The starting design is a 64-residue, three-helix minibinder set against a PglD N-terminal domain-containing protein from the Bacteroidota/Chlorobiota group.

Target: MDKLFIVGAGSVGGHIASNWEGYSKGQKLWGFLDDDSSKHGKEFCGYPVLGGLDFLKNYPGSKLIIGIAFSQIKSKIITRLNNIGNFIFPAIISKNAWISNGVNIAEGTIIYPGTAVNYGCEIGSFVVINMNCALGHDVIIGDYTSLAPGVNLGGHTNIGIGVEMGIGTSTKQTIRIEDFAIVGGQAMVIEDIPAYSKSAGVPAKLLLRHEIKKIYPNLKYNTF

Starting binder: MLTQEQKFRLADALEEAEDEEELVEFFTEFAKEVREEGDEEAFAFFMEVARMLFDEETIEEILS

Predicted complex (target, then binder):
Amino acid sequence: MDKLFIVGAGSVGGHIASNWEGYSKGQKLWGFLDDDSSKHGKEFCGYPVLGGLDFLKNYPGSKLIIGIAFSQIKSKIITRLNNIGNFIFPAIISKNAWISNGVNIAEGTIIYPGTAVNYGCEIGSFVVINMNCALGHDVIIGDYTSLAPGVNLGGHTNIGIGVEMGIGTSTKQTIRIEDFAIVGGQAMVIEDIPAYSKSAGVPAKLLLRHEIKKIYPNLKYNTF
Amino acid sequence: MLTQEQKFRLADALEEAEDEEELVEFFTEFAKEVREEGDEEAFAFFMEVARMLFDEETIEEILS
Repeated sequence: MDKLFIVGAGSVGGHIASNWEGYSKGQKLWGFLDDDSSKHGKEFCGYPVLGGLDFLKNYPGSKLIIGIAFSQIKSKIITRLNNIGNFIFPAIISKNAWISNGVNIAEGTIIYPGTAVNYGCEIGSFVVINMNCALGHDVIIGDYTSLAPGVNLGGHTNIGIGVEMGIGTSTKQTIRIEDFAIVGGQAMVIEDIPAYSKSAGVPAKLLLRHEIKKIYPNLKYNTF
Repeated sequence: MLTQEQKFRLADALEEAEDEEELVEFFTEFAKEVREEGDEEAFAFFMEVARMLFDEETIEEILS
């Protein structure tokens, strides 16, 4: 019998575990794996934290849910897992999400309740789509991208790899948001957004780091 | 075009750098790597990213 674990005893993993009946399709959730040793042997959201990732050396071929939204952490964990063994990363879709016929959803992706995905969408691997998002027709979502609650994407919008769309962000139709862009919450995107950039506001505007630093000279780089 | 490995390394640098000196050092070495590969589109893309982060004086340092 295949074992099923959640990697990451945090907010995404806790949501899935707390609401497991809405995701399970009859599968048993065995527990969490988290490298924070202070969590080991405790329960989180009704399930035990069984150990760190090295626990999986004893469970080759297990199914894993990557309960982590941040793309760079996710990528590092998946690389480490592939060095441990050959695991299966099922797409985990809430029974309360509405998914049109003909939508393609790749491995490891998590879709929360209340989200609606229209026809023609292509959703990449290890994407997290939080509550109450609306994806217009023919939307493309690149691998590792995270959509916070209430994100609304106009039809034909193309979201790259590792993008972070903040809570309540919207786009008009036919927008391209390039790899690793970050869009601040409540932004209304009316122009394409370049890779590795940050944008915010209504309408969304680029936040050029060196200009922001003149105003806030003590701003840390990783906060940008 | 940057490789997927290069894309993630660039994203990691932007997230993990503790100060401007560390980030400039990464960009200087990354610029050399991308330039040596000879892919003009990848280099133009990298420079677009750099211009959102650094002023012109710092860009000149990165390319020197």

The binder's first helix lies against target Gln72, Tyr144 and Phe180, its third helix meets the target loop from Pro194 to Ser197, and both touch Tyr196 in that loop. Residues numbered up to 64 below are the binder's, and higher numbers are the target's. All structures and binding effects here are computed, not measured. Each candidate is built on the reference, meaning the best design so far.

## Candidate 1: positions 11 and 55

Phenylalanine goes in place of Ala11, which sits against target Gln72 and Phe180, and glutamate in place of Asp55, a loop residue grazing His210. Predicted binding is weaker than that of the reference. No reliable pose emerges, so crowding at position 11 is only a guess.

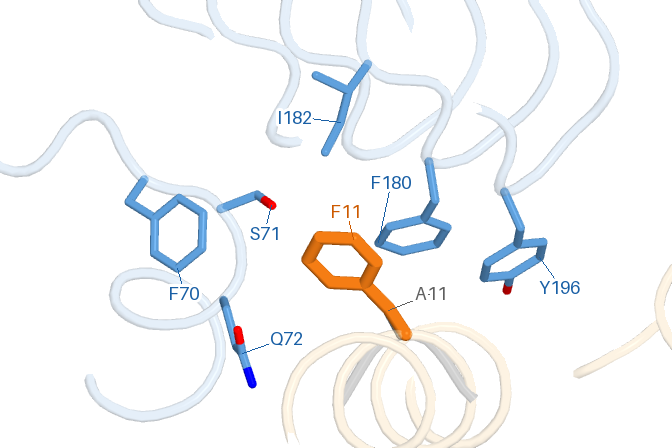
Phenylalanine (orange) in place of Ala11 (gray), with target residues including Gln72 and Phe180 in blue. These views use one predicted model apiece and draw its polar contacts as dashes; a bond that most other predictions lack is treated as absent in the text.

## Candidate 2: positions 11 and 12

Here methionine goes in place of Ala11, and serine in place of Asp12, which brushes target Gln72 and Lys76. This variant is modelled as a weaker binder, again without a dependable pose. Both larger residues at 11 accompany a loss, suggesting limited room, though neither is tested alone.

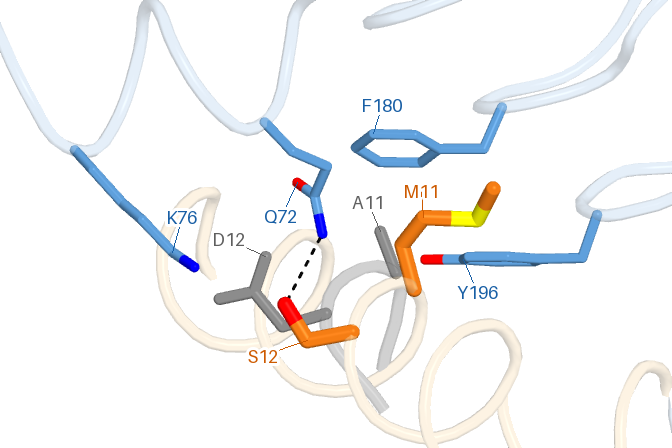
Methionine in place of Ala11 and serine in place of Asp12, with target Gln72, Lys76 and Phe180.

## Candidate 3: positions 52 and 53

Histidine goes in place of Met52 and phenylalanine in place of Leu53. Met52 touches target Pro194, Ser197 and Leu208 and shares a backbone hydrogen bond with Arg209, which Leu53 leans on. One would expect about equally tight binding, so the reference stays. His52 keeps only Pro194, while Phe53 and Ala11 reach Tyr196 and Lys7 packs against Asp179, so gains may offset losses.

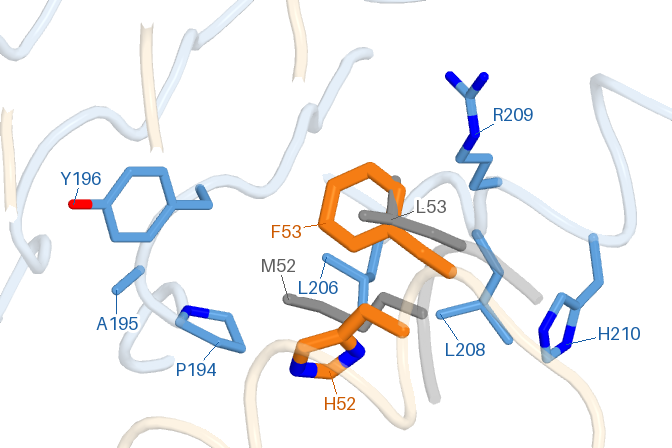
Histidine in place of Met52 and phenylalanine in place of Leu53, with target Pro194, Tyr196 and Arg209.

## Candidate 4: position 8

Tyrosine goes in place of Phe8, which nestles among target Ser75, Tyr144, Ile161 and Phe180. Computed binding is far weaker than the reference's. There is no trustworthy pose, but only a hydroxyl is added, so the site plausibly lacks room or a hydrogen-bond partner for it.

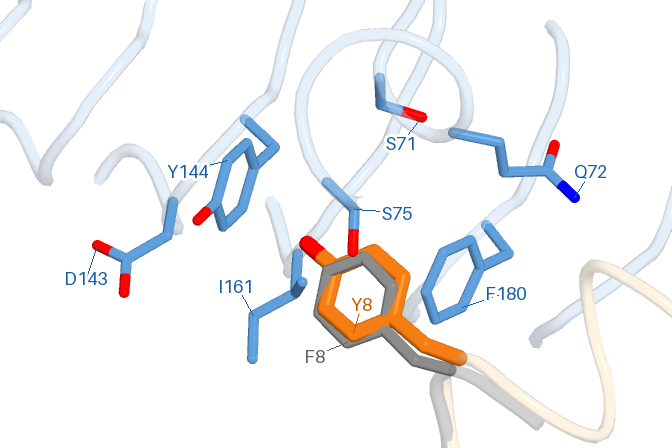
Tyrosine in place of Phe8, with target Ser75, Tyr144, Ile161 and Phe180.

## Candidate 5: positions 1 and 52

Glycine goes in place of Met1, which has no lasting target contact, and valine in place of Met52, which spans Pro194, Ser197 and Leu208. This is predicted to be a much stronger binder and becomes the reference. Val52 keeps Pro194 and Ser197 but gives up Leu208 and the Arg209 bond, while Lys7 gains packing against Asp179. A compact side chain may fit this loop better, although the contacts don't explain so large a gain and Gly1 could contribute.

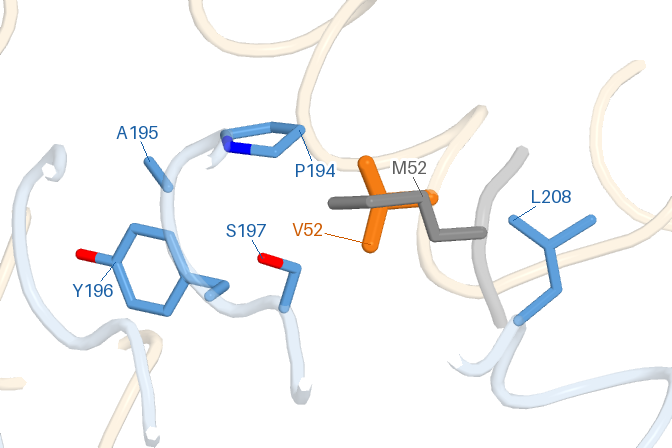
Valine in place of Met52, with target Pro194, Ser197 and Leu208.

## Candidate 6: positions 23 and 52

Glutamate goes in place of Leu23, which skims target Arg209 from the second helix, and histidine in place of Val52, beside Pro194 and Ser197. One would expect this variant to bind far more weakly. Glu23 forms a salt bridge with Arg209, but His52 loses Ser197 and Asp55 leaves His210. Histidine may fit poorly, or a charge at 23 may disturb the binder's own packing.

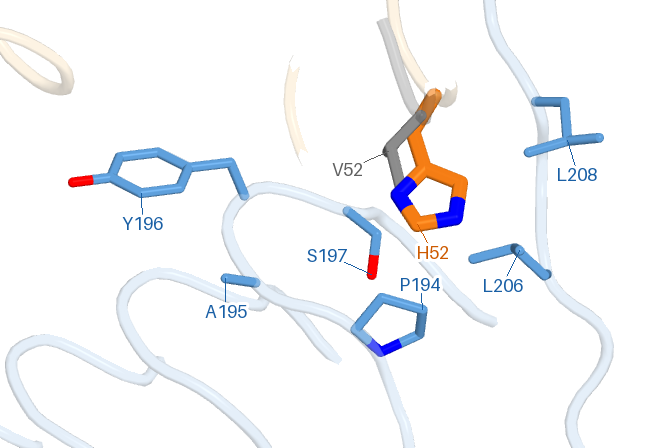
Histidine in place of Val52, with target Pro194, Ser197 and Leu208.

## Candidate 7: positions 20 and 45

Serine goes in place of Glu20, now salt-bridged to target Arg209, and leucine in place of Phe45, which rests on Ala195 and Tyr196. Predicted binding falls far below the reference's, and the pose is uncertain. Losing the charge, the aromatic ring or both could be responsible.

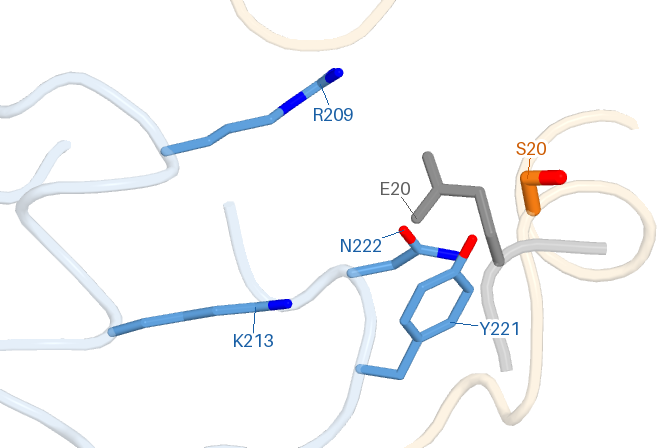
Serine in place of Glu20, with target Arg209 and Lys213.

## Candidate 8: position 45

Tyrosine goes in place of Phe45, the third-helix ring against target Ala195 and Tyr196. The variant is modelled as a stronger binder and becomes the reference. Tyr45 preserves that packing and adds a hydrogen bond to Asp179, while binder Gln4 picks up Ile161. The same hydroxyl that is costly at position 8 probably pays here because a carboxylate is within reach.

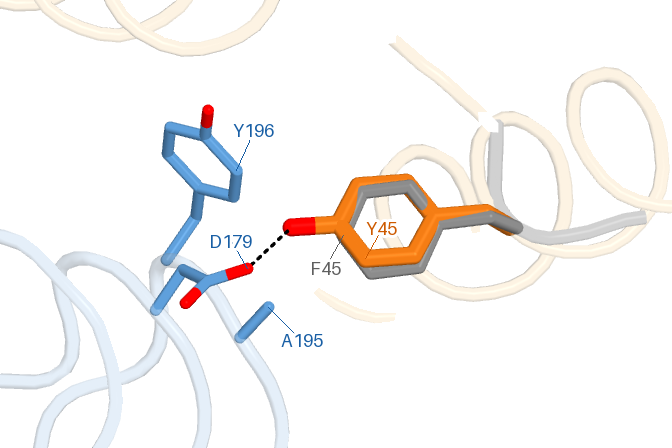
Tyrosine in place of Phe45, with target Asp179, Ala195 and Tyr196.

## Candidate 9: positions 15 and 53

Leucine goes in place of Glu15, which hydrogen-bonds to target Asn222, and glutamine in place of Leu53, which holds Arg209 through packing and a backbone hydrogen bond. One would expect tighter binding, and both substitutions are carried forward. Leu15 lies against Phe70, and Gln53 keeps Arg209 while bonding to the Tyr196 backbone, though Gln4 leaves Ile161. Either match could help: a greasy side chain beside a ring, or an amide beside polar backbone.

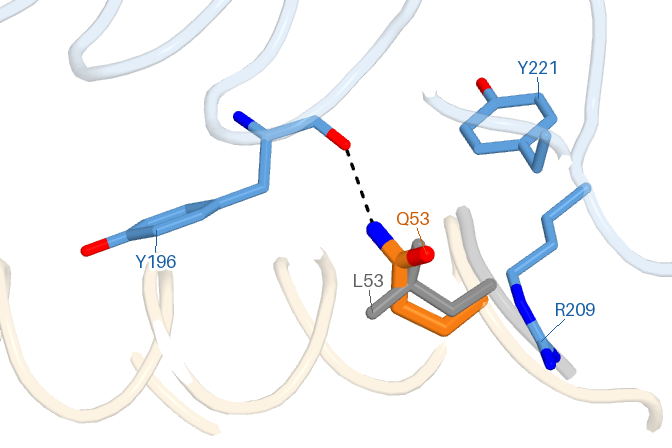
Glutamine in place of Leu53, with target Tyr196, Arg209 and Tyr221.

## Candidate 10: positions 53 and 54

Arginine goes in place of Gln53, the link to target Tyr196 and Arg209, and lysine in place of Phe54, which grazes Arg209 and His210. Computed binding is much weaker than the reference's. Arg53 reaches Asn222 and Phe224 but drops the Tyr196 bond and puts positive charge beside Arg209, while Lys54 finds no steady partner. The Glu20 bridge to Arg209 and the Val52 contact with Ser197 also go. Charge repulsion is a likely contributor.

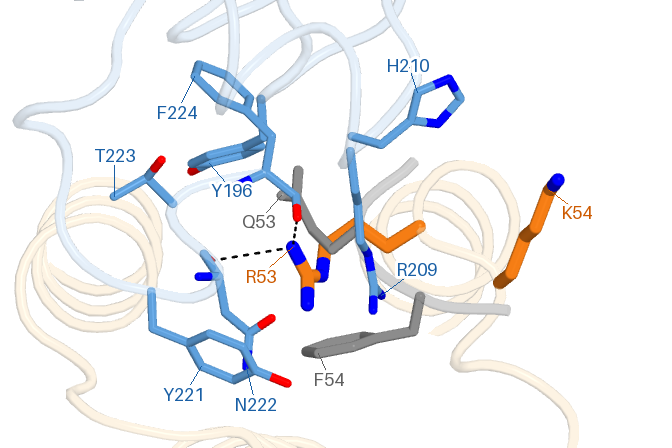
Arginine in place of Gln53 and lysine in place of Phe54, with target Tyr196, Arg209 and Phe224.

## Candidate 11: positions 16 and 54

Serine goes in place of Glu16, which pairs with target Lys76, and tyrosine in place of Phe54, at the edge of the interface. This is predicted to be a weaker binder. The salt bridge disappears, as do the hydrogen bonds from Ala11 and Asp12 to Gln72, and Tyr54 only brushes His210. A looser first helix may outweigh new contacts from Glu20 to Lys213 and Gln53 to His210.

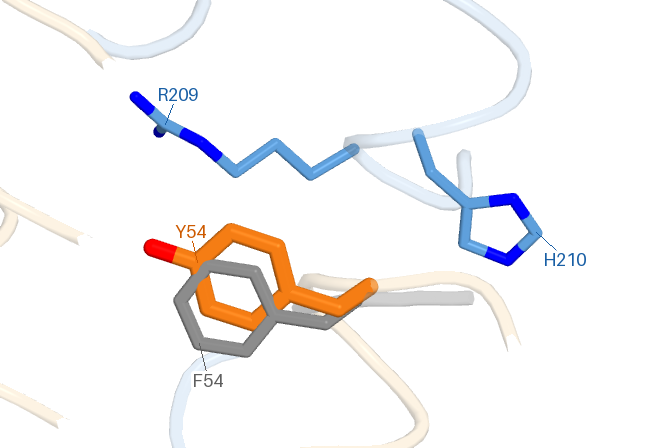
Tyrosine in place of Phe54, with target Arg209 and His210.

## Candidate 12: positions 3 and 16

Serine goes in place of Thr3, which has no stable target contact, and aspartate in place of Glu16, the partner of Lys76. One would expect about the same binding, and the reference is unchanged. The shorter Asp16 hardly reaches Lys76, so that salt bridge seems dispensable, at least while the negative charge remains.

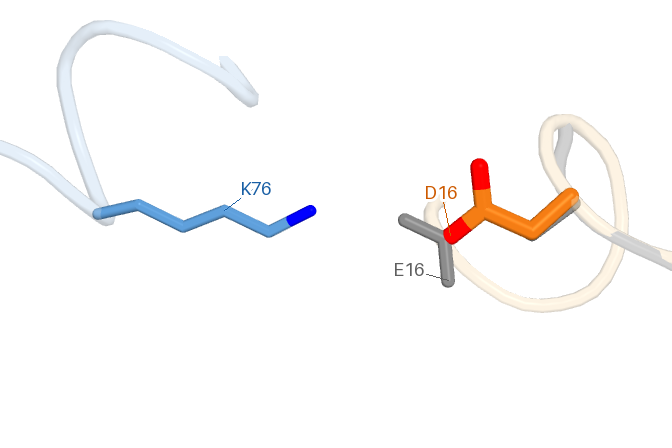
Aspartate in place of Glu16, with target Lys76.

## Candidate 13: positions 8 and 52

Tryptophan goes in place of Phe8, now surrounded by target Ser71, Gln72, Ser75, Tyr144 and Phe180, and methionine in place of Val52, on Pro194 and Ser197. Modelled binding is weaker than the reference's. Trp8 keeps the same neighbors and Met52 regains its original contacts, but Lys7 loses packing against Asp179 and Asp12 its bond to Gln72. Restoring methionine could account for the loss, so tryptophan's own effect is unclear.

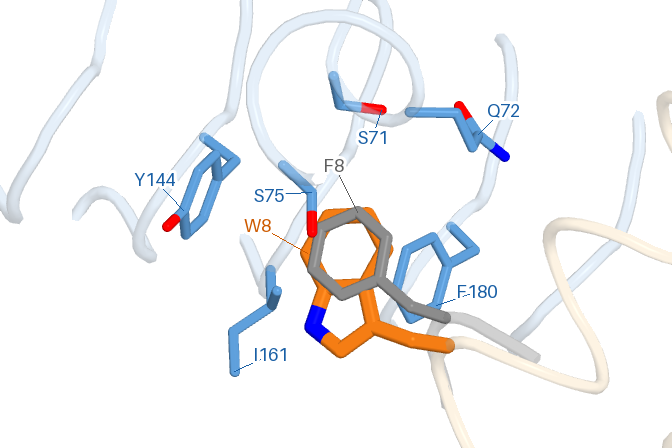
Tryptophan in place of Phe8, with target Gln72, Tyr144 and Phe180.

## Candidate 14: positions 7 and 8

Valine goes in place of Lys7, which salt-bridges to target Asp179 and lies along Phe180, and leucine in place of Phe8, in the site lined by Tyr144 and Phe180. The variant is predicted to be a far weaker binder. Val7 retains the packing but cannot form the bridge, and Leu8 touches only Phe180. Both the lost charge pair and the underfilled site probably matter.

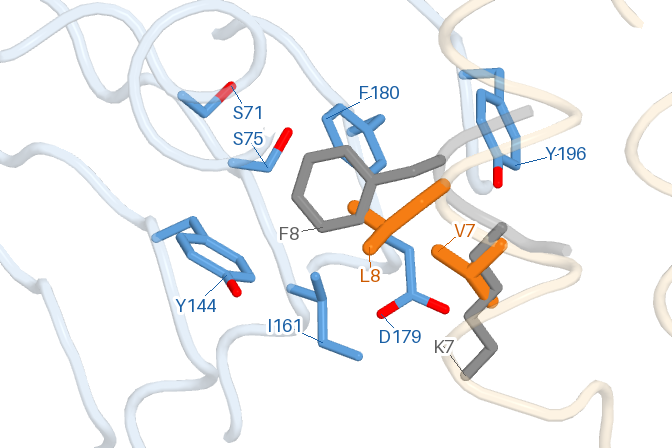
Valine in place of Lys7 and leucine in place of Phe8, with target Tyr144, Asp179 and Phe180.

## Candidate 15: position 52

Phenylalanine goes in place of Val52, which sits against target Pro194 and Ser197. One would expect much weaker binding. Phe52 keeps Pro194, reaches Leu206 and Leu208 and makes a backbone bond with Arg209, yet loses Ser197. This lone substitution is the clearest hint that a compact fit matters more here than extra reach.

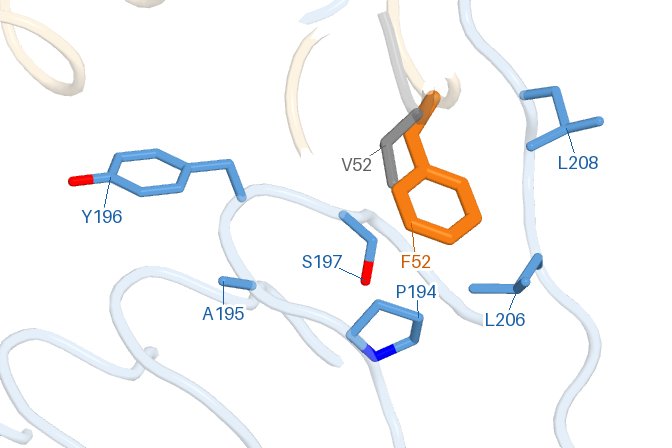
Phenylalanine in place of Val52, with target Pro194, Ser197, Leu206 and Leu208.

## Candidate 16: positions 52 and 53

Glutamine goes in place of Val52, next to target Pro194 and Ser197, and leucine in place of Gln53, which bonds to Tyr196 and Arg209. Predicted binding is weaker than the reference's. Gln52 bonds to the Ala195 and Arg209 backbones but leaves Pro194, while Leu53 lies against Arg209 and Tyr221 without hydrogen bonds. The new contacts apparently don't repay what valine and Gln53 provide.

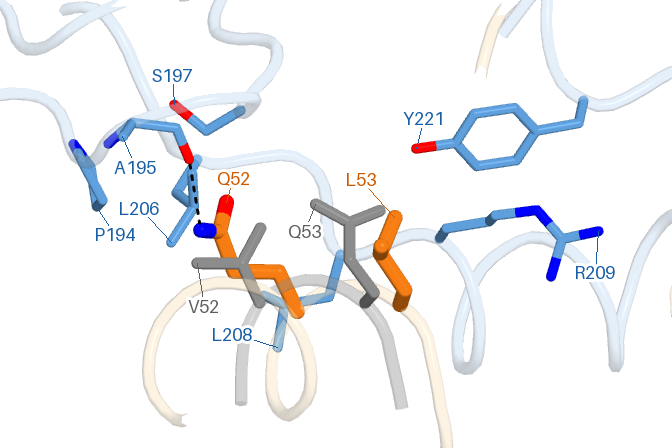
Glutamine in place of Val52 and leucine in place of Gln53, with target Pro194, Ala195, Arg209 and Tyr221.

## Candidate 17: position 49

Alanine goes in place of Val49, which touches target Tyr196 from the third helix. It is modelled as a roughly equal binder, and the reference stays. Ala49 still meets Tyr196, and Leu15 gains a backbone hydrogen bond to Asn222, so valine's extra bulk seems unnecessary.

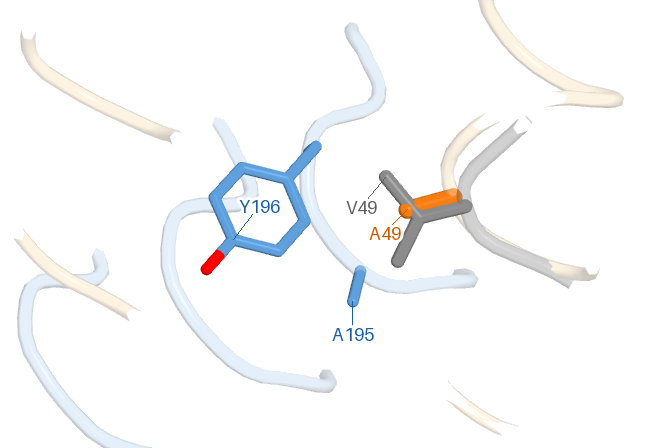
Alanine in place of Val49, with target Ala195 and Tyr196.

## What this target wants

The best design is candidate 9, predicted to bind far more strongly than the start. It carries glycine in place of Met1, leucine in place of Glu15, tyrosine in place of Phe45, valine in place of Met52 and glutamine in place of Leu53.

Final binder: GLTQEQKFRLADALLEAEDEEELVEFFTEFAKEVREEGDEEAFAYFMEVARVQFDEETIEEILS

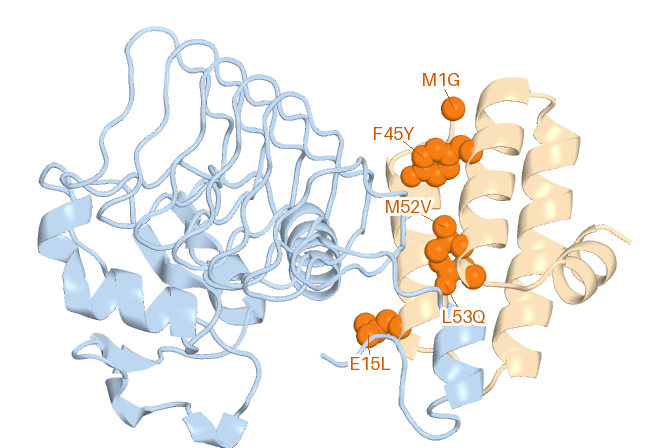
The final complex, with the target pale blue, the binder pale orange and the substituted side chains as orange spheres.

On the binder's first helix, the predictions favor phenylalanine at 8 against target Tyr144 and Phe180, lysine at 7 paired with Asp179, a small residue at 11 and leucine at 15 beside Phe70. On the third helix, they favor tyrosine at 45 bonding to Asp179, compact valine at 52 against Pro194 and Ser197, and glutamine at 53 reaching the Tyr196 backbone. Acidic residues at 12, 16 and 20 complement target Lys76 and Arg209. Of these preferences, only those at 8, 45 and 52 have support from single substitutions; the others are inferred from pairs.

The predictions tolerate shorter side chains in Ser3, Asp16 and Ala49. They argue against a hydroxyl on the ring at 8 and a bulky ring at 52 and, less certainly, against leucine at 8, large residues at 11 and positive charge near target Arg209.